The target is an AMP-dependent synthetase/ligase domain-containing protein from Nocardia.

Target sequence, possibly a single domain of the protein: MQTTADTLLIRPVSRSDAAVAVSTPEGTLTHRELDSWSNRLARVLLGMGAGPGVVVAVAVEPLIEDIVSRTAIAKTGATAVPAGTEVPAPAFGITTEDARGGLGDGIAWLVLDDRSTLLRYLTGSDAPLTDAELRGLRPAS

Starting nanobody, numbered sequentially along the chain: QLQLVESGGGLVQAGGSMRLSCAASRNIEFLQMGWHRQAPGKQRELVAKILGFLATYADSVKGRFTISRDNTKNTVYLQMNSLKVEDTAVYYCAAYDIETDENYWGQGTQVTVSS

This is the structural model for those sequences.
Amino acid sequence: MQTTADTLLIRPVSRSDAAVAVSTPEGTLTHRELDSWSNRLARVLLGMGAGPGVVVAVAVEPLIEDIVSRTAIAKTGATAVPAGTEVPAPAFGITTEDARGGLGDGIAWLVLDDRSTLLRYLTGSDAPLTDAELRGLRPAS
Amino acid sequence: QLQLVESGGGLVQAGGSMRLSCAASRNIEFLQMGWHRQAPGKQRELVAKILGFLATYADSVKGRFTISRDNTKNTVYLQMNSLKVEDTAVYYCAAYDIETDENYWGQGTQVTVSS
């Protein structure tokens, strides 16, 4: 895939965008990176029905991936709960390939590192979610 | 198409640290980048991979190795700490284009950990 024409455009980067937002022994994530990936993931979650009043289970062990997932859930207005929570019942869950085998089949699981999931969020917009998207109206294209 | 060039390998004492680099000939932001290794007489195995914020590690290297990327330099890194003799292998940079389902490999760099 040739992405260079679209990605060669220099986006303005504020000093706060380049600053470290998450620092762990395994790595760092800038504010720009956290926003970009959480915006992309939030759009996938909106497509799965996430929003106010919706509960999403989280079974993601690596810290950076967990933070991005929880940030994305919050951006949709949904509530994150630990995997195994029965009340309130989750509408679906977020996990990884490594953790999936230890989880039940009682809800659907979005597996972050599955190829179909990766394609869905990589091809989506990383712009902030619009008011229309958050209200469940047709997303901006 | 895509060219990958590894650097940073060499000889290191057990318990030491080493950083491998892999320079790509084009933008890597939307490629799954990774490191694989092949020890003498063994099959090539995944060491670490990264796509966006998602990093996955082989059990044998968790807590010791860290994969990272610098998209402005089209470069992926492998920081290897607390090296063991069993980490001795040829390390290959790999890229996977999810959209085309194509894999690309570097030529490999030797890492030798002496006791």
């Amino acid at each position: 895939m040739q992405t260079t024409a679209d990605t060669l455009l220099i986006r303005p980067v504020s000093r706060s965008d380049a600053a470290v937002a998450v620092s762990t022994p395994e790595g760092t994530l800038t504010h720009r990176e956290l926003d970009s990936w959480s915006n992309r993931l939030a759009r996938v979650l909106l497509g799965m029905g996430a929003g106010p009043g919706v509960v999403v289970a989280v079974a993601v062990e690596p810290l950076i991936e967990d933070i991005v997932s929880r940030t994305a859930i919050a951006k949709t207005g949904a509530t994150a709960v630990p995997a195994g929570t029965e009340v309130p019942a989750p509408a679906f869950g977020i996990t990884t390939e490594d953790a999936r085998g230890g989880l039940g089949d009682g809800i659907a699981w979005l597996v972050l590192d599955d190829r179909s999931t990766l394609l869905r969020y990589l091809t989506g917009s990383d712009a902030p979610l619009t008011d229309a998207e958050l209200r469940g109206l047709r997303p901006a294209s | 198409q895509l060219q990958l060039v590894e650097s940073g390998g060499g000889l290191v004492q057990a318990g030491g640290s080493m950083r491998l680099s892999c320079a790509a000939s084009r933008n890597i932001e939307f490629l799954q980048m990774g490191w694989h290794r092949q020890a003498p007489g063994k099959q090539r195995e995944l060491v670490a991979k990264i796509l966006g914020f998602l990093a996955t590690y082989a059990d044998s290297v968790k807590g010791r190795f860290t994969i990272s990327r610098d998209n402005t330099k089209n470069t992926v890194y492998l920081q290897m700490n607390s090296l063991k003799v069993e980490d001795t292998a040829v390390y290959y940079c790999a890229a996977y284009d999810i959209e085309t389902d194509e894999n690309y490999w570097g030529q490999g760099t030797q890492v030798t950990v002496s006791s």

All structures and effects on binding described here are computed, and none has been measured.

The first variant combines E29→L and F30→Y in the binder's CDR1 with F53→R in CDR2, and is predicted to weaken binding. It removes a negative charge, adds a hydroxyl to one aromatic ring and replaces another with a cation. Neither it nor the starting design can be placed reliably on the target, so contacts cannot explain the difference. The starting design remains the incumbent, the best design so far and the basis for the next variant.

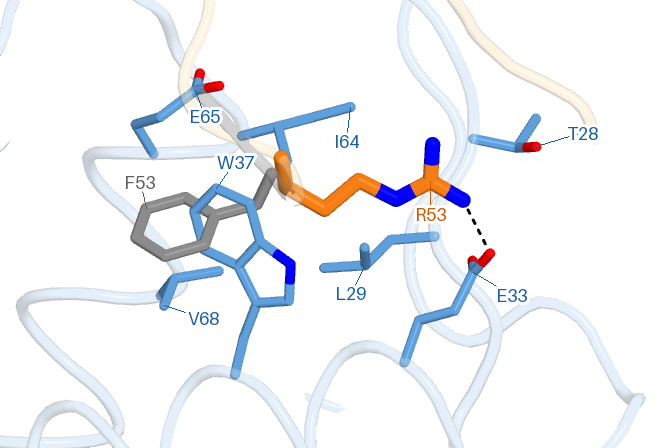
Binder edit F53→R, with the old side chain in gray, the new one in orange and nearby target residues, including L29, E33, W37 and E65, in blue. Dashes in these pictures mark polar contacts in a single prediction; a bond that most other predictions lack is treated as absent in the text.

The single edit F30→P in CDR1 is expected to hurt. Proline removes both the aromatic ring and the backbone amide hydrogen, and it restricts the shapes available to the loop. With the pose uncertain, these effects cannot be separated, and F30 stays.

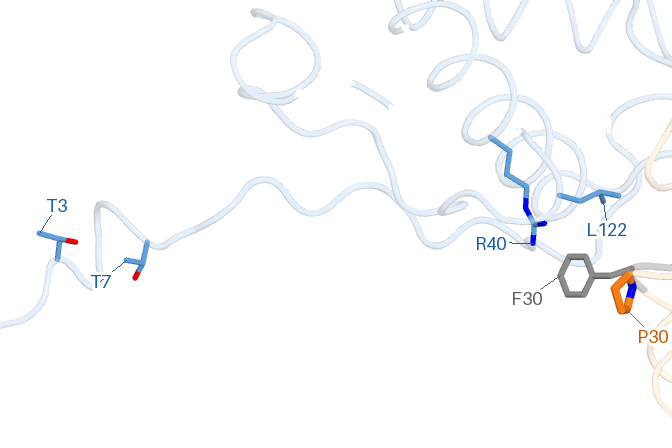
Binder edit F30→P beside target T3, T7, R40 and L122.

Pairing F53→M with L54→R in CDR2 is computed to be unfavorable. Methionine is nonpolar but more flexible than phenylalanine, while arginine puts a charge where there was only hydrocarbon. No dependable pose emerges, and neither edit is kept.

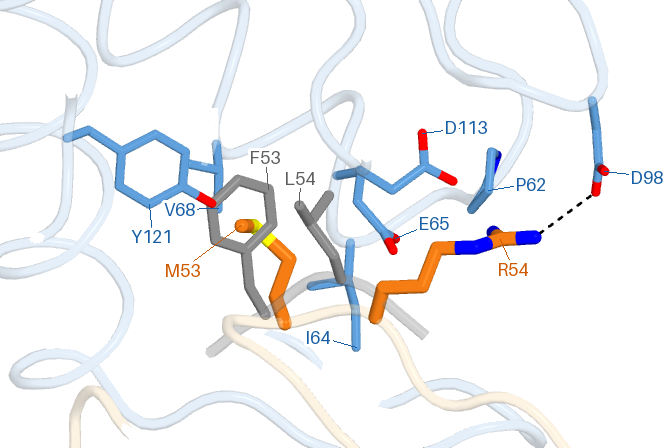
Binder edits F53→M and L54→R, with target residues including I64, E65, D98 and D113.

At the same positions, F53→L with L54→K is predicted to impair binding. Once more a ring is lost and its neighbor becomes cationic. The two variants suggest that this stretch of CDR2 is better left bulky and hydrophobic, though neither supplies trustworthy contacts.

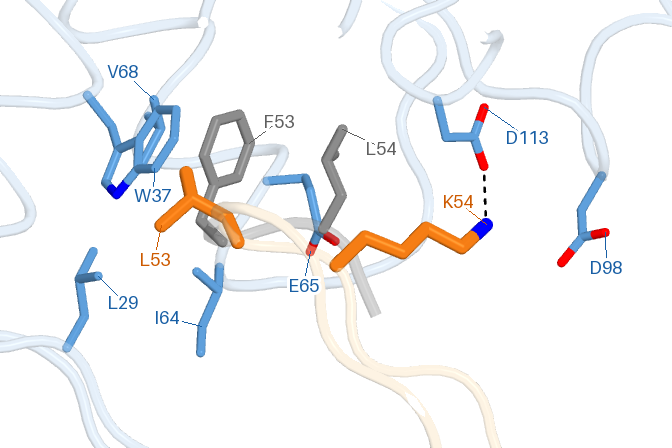
Binder edits F53→L and L54→K, with target residues including L29, W37, E65 and D113.

In CDR3, I98→F is predicted to be damaging. Both side chains are hydrophobic, so size or shape may be at issue: a broad, rigid ring needs different room from a branched aliphatic group. The pose is too uncertain to confirm this, and I98 is retained.

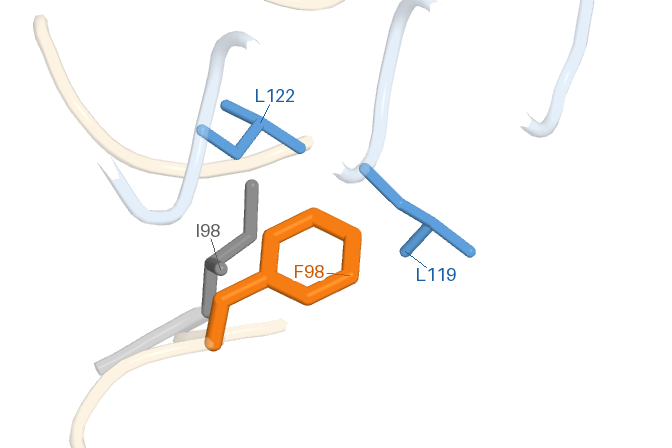
Binder edit I98→F near target L119 and L122, with the old binder laid onto the new pose.

A variant carrying F30→D in CDR1 and Y96→T in CDR3 is predicted to weaken binding. Two aromatic residues give way to small polar ones, which may leave less surface to bury. The model offers no reliable interface on which to apportion the loss, and the incumbent stands.

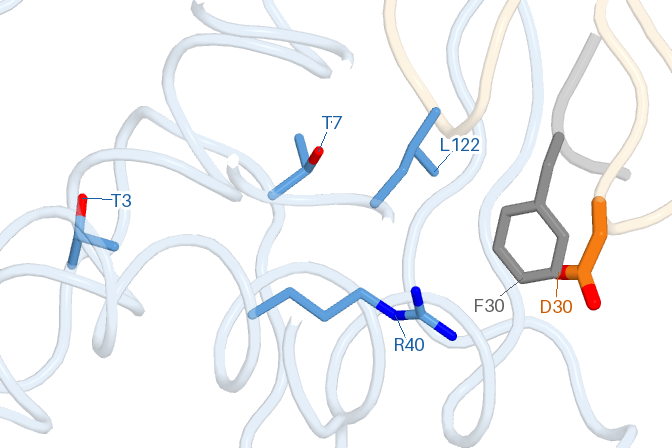
Binder edit F30→D with target T3, T7, R40 and L122.

On its own, F53→V is computed to be unfavorable. Valine preserves the nonpolar character of this CDR2 position but has much less reach. Although the binder's placement is unresolved, the result suggests that hydrophobicity alone is insufficient here.

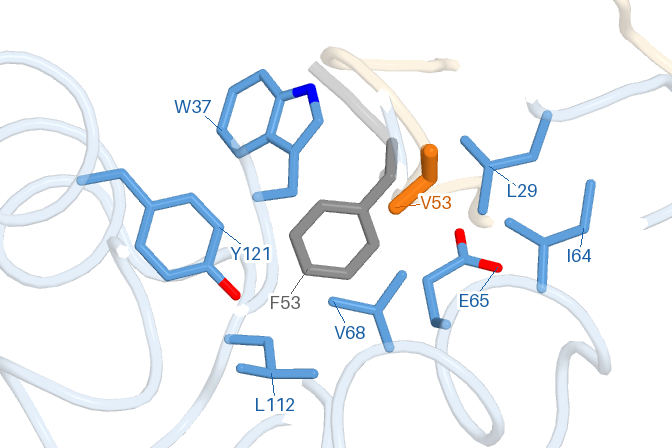
Binder edit F53→V among target residues including L29, W37, V68, L112 and Y121.

Together, the CDR3 edits Y96→Q and I98→K are expected to hurt. An aromatic ring and a compact hydrophobe become flexible polar chains, one of them charged. Such groups are generally costly to bury, but there are no credible contacts against which to test that explanation, and both edits are dropped.

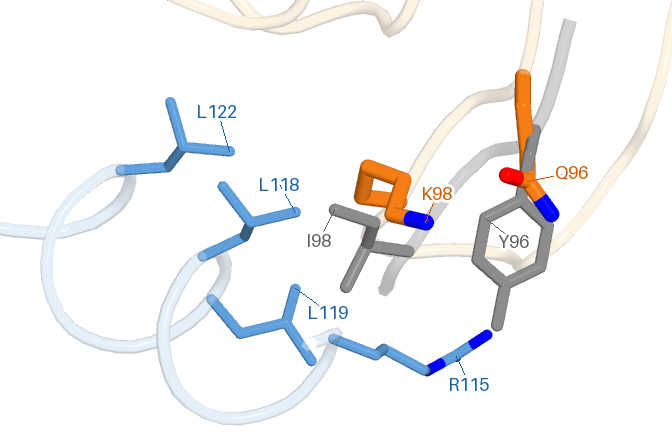
Binder edits Y96→Q and I98→K near target R115, L118, L119 and L122.

The double edit F53→H and L54→H is predicted to impair binding. Histidine offers a flat ring, but one smaller than that of phenylalanine and more polar than either residue it replaces. Reduced hydrophobicity in CDR2 is a plausible cause, although the pose remains in doubt.

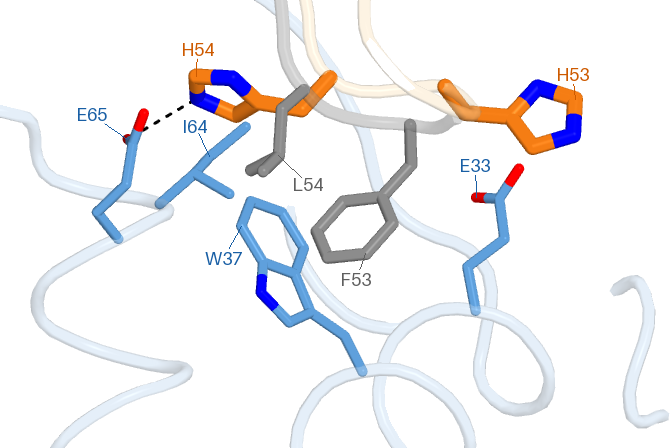
Binder edits F53→H and L54→H with target E33, W37, I64 and E65, the old binder being laid onto the new pose.

Tested without the CDR1 edits, F53→R is predicted to be damaging. The complex is again poorly defined, but the comparison isolates the edit: a long side chain ending in a flat, charged group does not substitute for phenylalanine in the model.

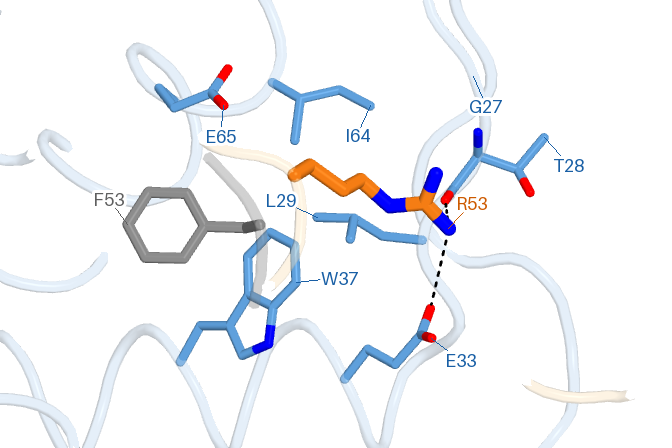
Binder edit F53→R among target residues including L29, E33, W37 and E65.

Combining L54→R with A55→N in CDR2 is computed to be unfavorable. Every polar replacement of L54 so far has accompanied a loss, though always alongside another edit. Without a settled pose, neither the arginine nor the asparagine can be singled out.

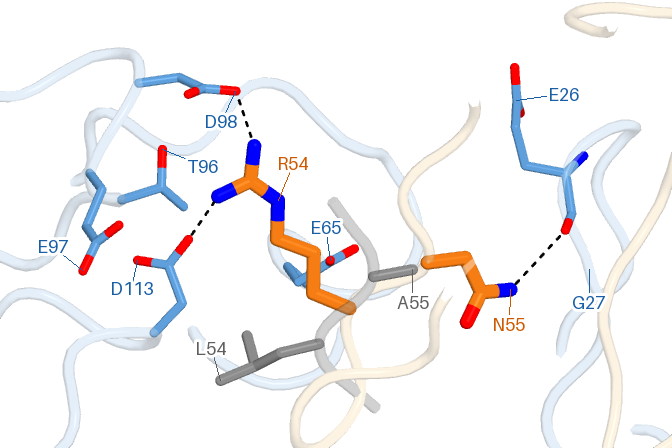
Binder edits L54→R and A55→N, with target residues including E26, E65, D98 and D113.

The conservative edit F53→L, made alone, is predicted to weaken binding. Leucine comes closer than valine to the bulk of phenylalanine but lacks its aromatic face. A preference for a large nonpolar ring would fit every variant at this position, an inference drawn from outcomes because the contacts are unreliable. The starting design is still the incumbent.

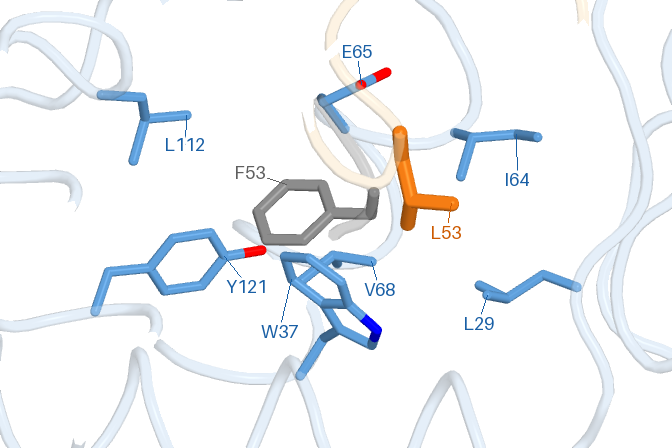
Binder edit F53→L among target residues including L29, W37, V68, L112 and Y121.

Further along CDR2, A55→I is predicted to strengthen binding. Whereas the alanine design has no well-defined pose, this variant does, with the backbone of binder I55 hydrogen-bonded to target E65. Alanine has the same backbone groups, so the bond alone does not explain the gain. The larger, branched side chain may favor a loop conformation that presents them to the target. This variant becomes the incumbent.

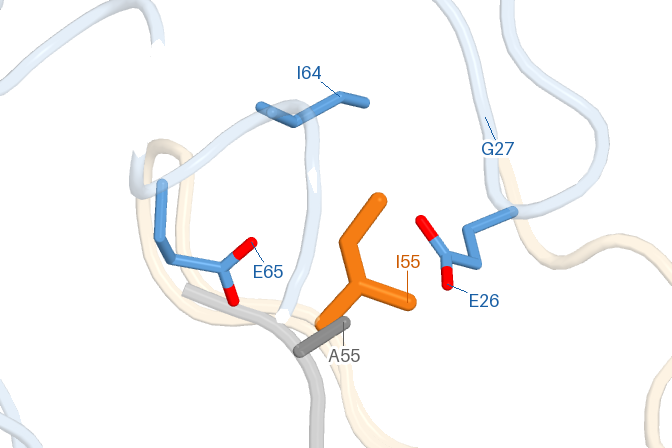
Binder edit A55→I with target E26, G27, I64 and E65.

On that background, F30→L in CDR1 with E99→M in CDR3 is predicted to be advantageous. Binder F30 rests against target W37, R40 and L122; the smaller leucine keeps the hydrophobic partners W37 and L122 and gives up R40. Binder E99 makes a backbone hydrogen bond to target R115, whereas M99 instead lies against target L122 and T123. An uncharged, pliable chain plausibly suits this part of the helix better than a carboxylate, but the contribution of each edit is unknown. Both are carried forward.

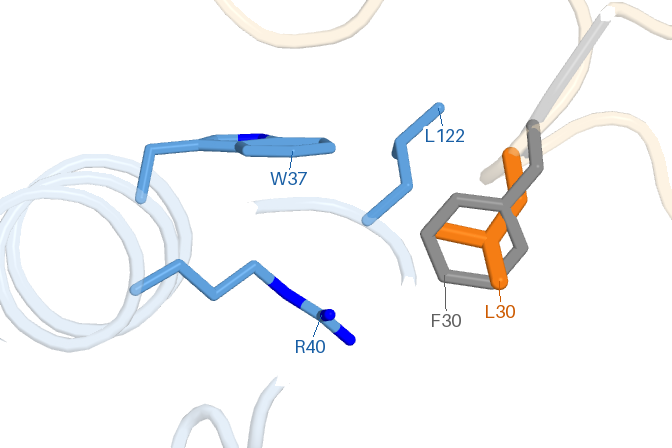
Binder edit F30→L beside target W37, R40 and L122.

Introducing I55→H in CDR2 and I98→R in CDR3 is predicted to impair binding severely. In the incumbent, the backbone of I55 bonds to target E65, while I98 makes a backbone hydrogen bond to target R115 and nestles against R115, L118 and L119. The variant no longer adopts a reliable pose. Arginine would bring positive charge to a leucine-rich patch that already bears an arginine, and histidine may support the CDR2 conformation less well. Either could contribute, and neither is kept.

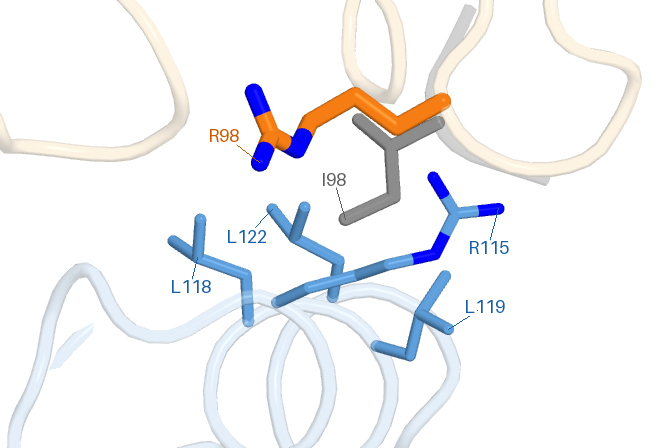
Binder edit I98→R with target R115, L118, L119 and L122.

A variant with I55→L and T56→K in CDR2 and I98→V in CDR3 is predicted to improve binding. Binder L55 preserves the backbone bond to target E65 and adds packing against target E26. Binder T56 has no persistent partner, and K56 only grazes target D98, so there is little evidence of a useful charge pair. Binder V98 keeps the backbone bond to target R115 and the contacts with L118 and L119, while its packing shifts from R115 to L122. Elsewhere, binder L54 loses contact with target L118. The gain may reflect a better fit of the aliphatic side chains, but the edits are not tested separately, and all three are retained.

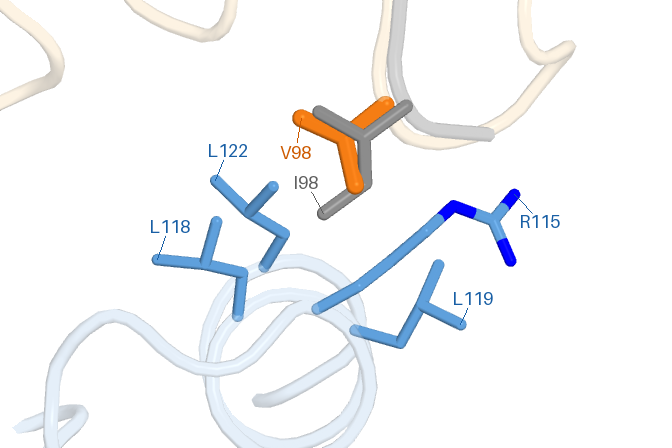
Binder edit I98→V with target R115, L118, L119 and L122.

This last variant is the best overall and is predicted to bind far better than the starting design, from which it differs by F30→L, A55→L, T56→K, I98→V and E99→M.

Final sequence: QLQLVESGGGLVQAGGSMRLSCAASRNIELLQMGWHRQAPGKQRELVAKILGFLLKYADSVKGRFTISRDNTKNTVYLQMNSLKVEDTAVYYCAAYDVMTDENYWGQGTQVTVSS

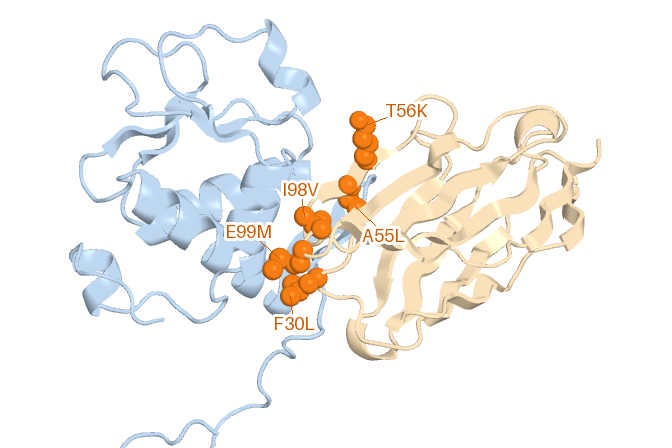
The whole final complex, with the target in pale blue, the binder in pale orange and the side chains that differ from the start as orange spheres.

Against this target, the predictions favor a hydrophobic interface built around phenylalanine at binder position 53. In the confidently modelled final complex, its ring sits among target L29, W37, E65, V68, L112 and Y121. Leucines support it: binder L51 meets target L118 and L122, and binder L54 meets target E65, L112 and D113. Position 55 is best served by a branched aliphatic residue, leucine or isoleucine, with its backbone bonded to target E65.

On the target's helical surface, the favored binder residues are also nonpolar: leucine at 30 against W37 and L122, valine or isoleucine at 98 against L118 and L119, and methionine at 99 against T123. Polar contacts complete the modelled site. Binder E29 forms a salt bridge with target R32, binder Y57 bonds to the backbone of target E26, and binder Y96 and the backbone of V98 bond to target R115.

The clearest edits to avoid, because each is predicted to hurt on its own, are valine, leucine or arginine at binder position 53, proline at 30 and phenylalanine at 98. On the less direct evidence of combined edits, the predictions also disfavor losing Y96 or placing polar or positively charged side chains at 54, 55 and 98, even where acidic target residues lie nearby.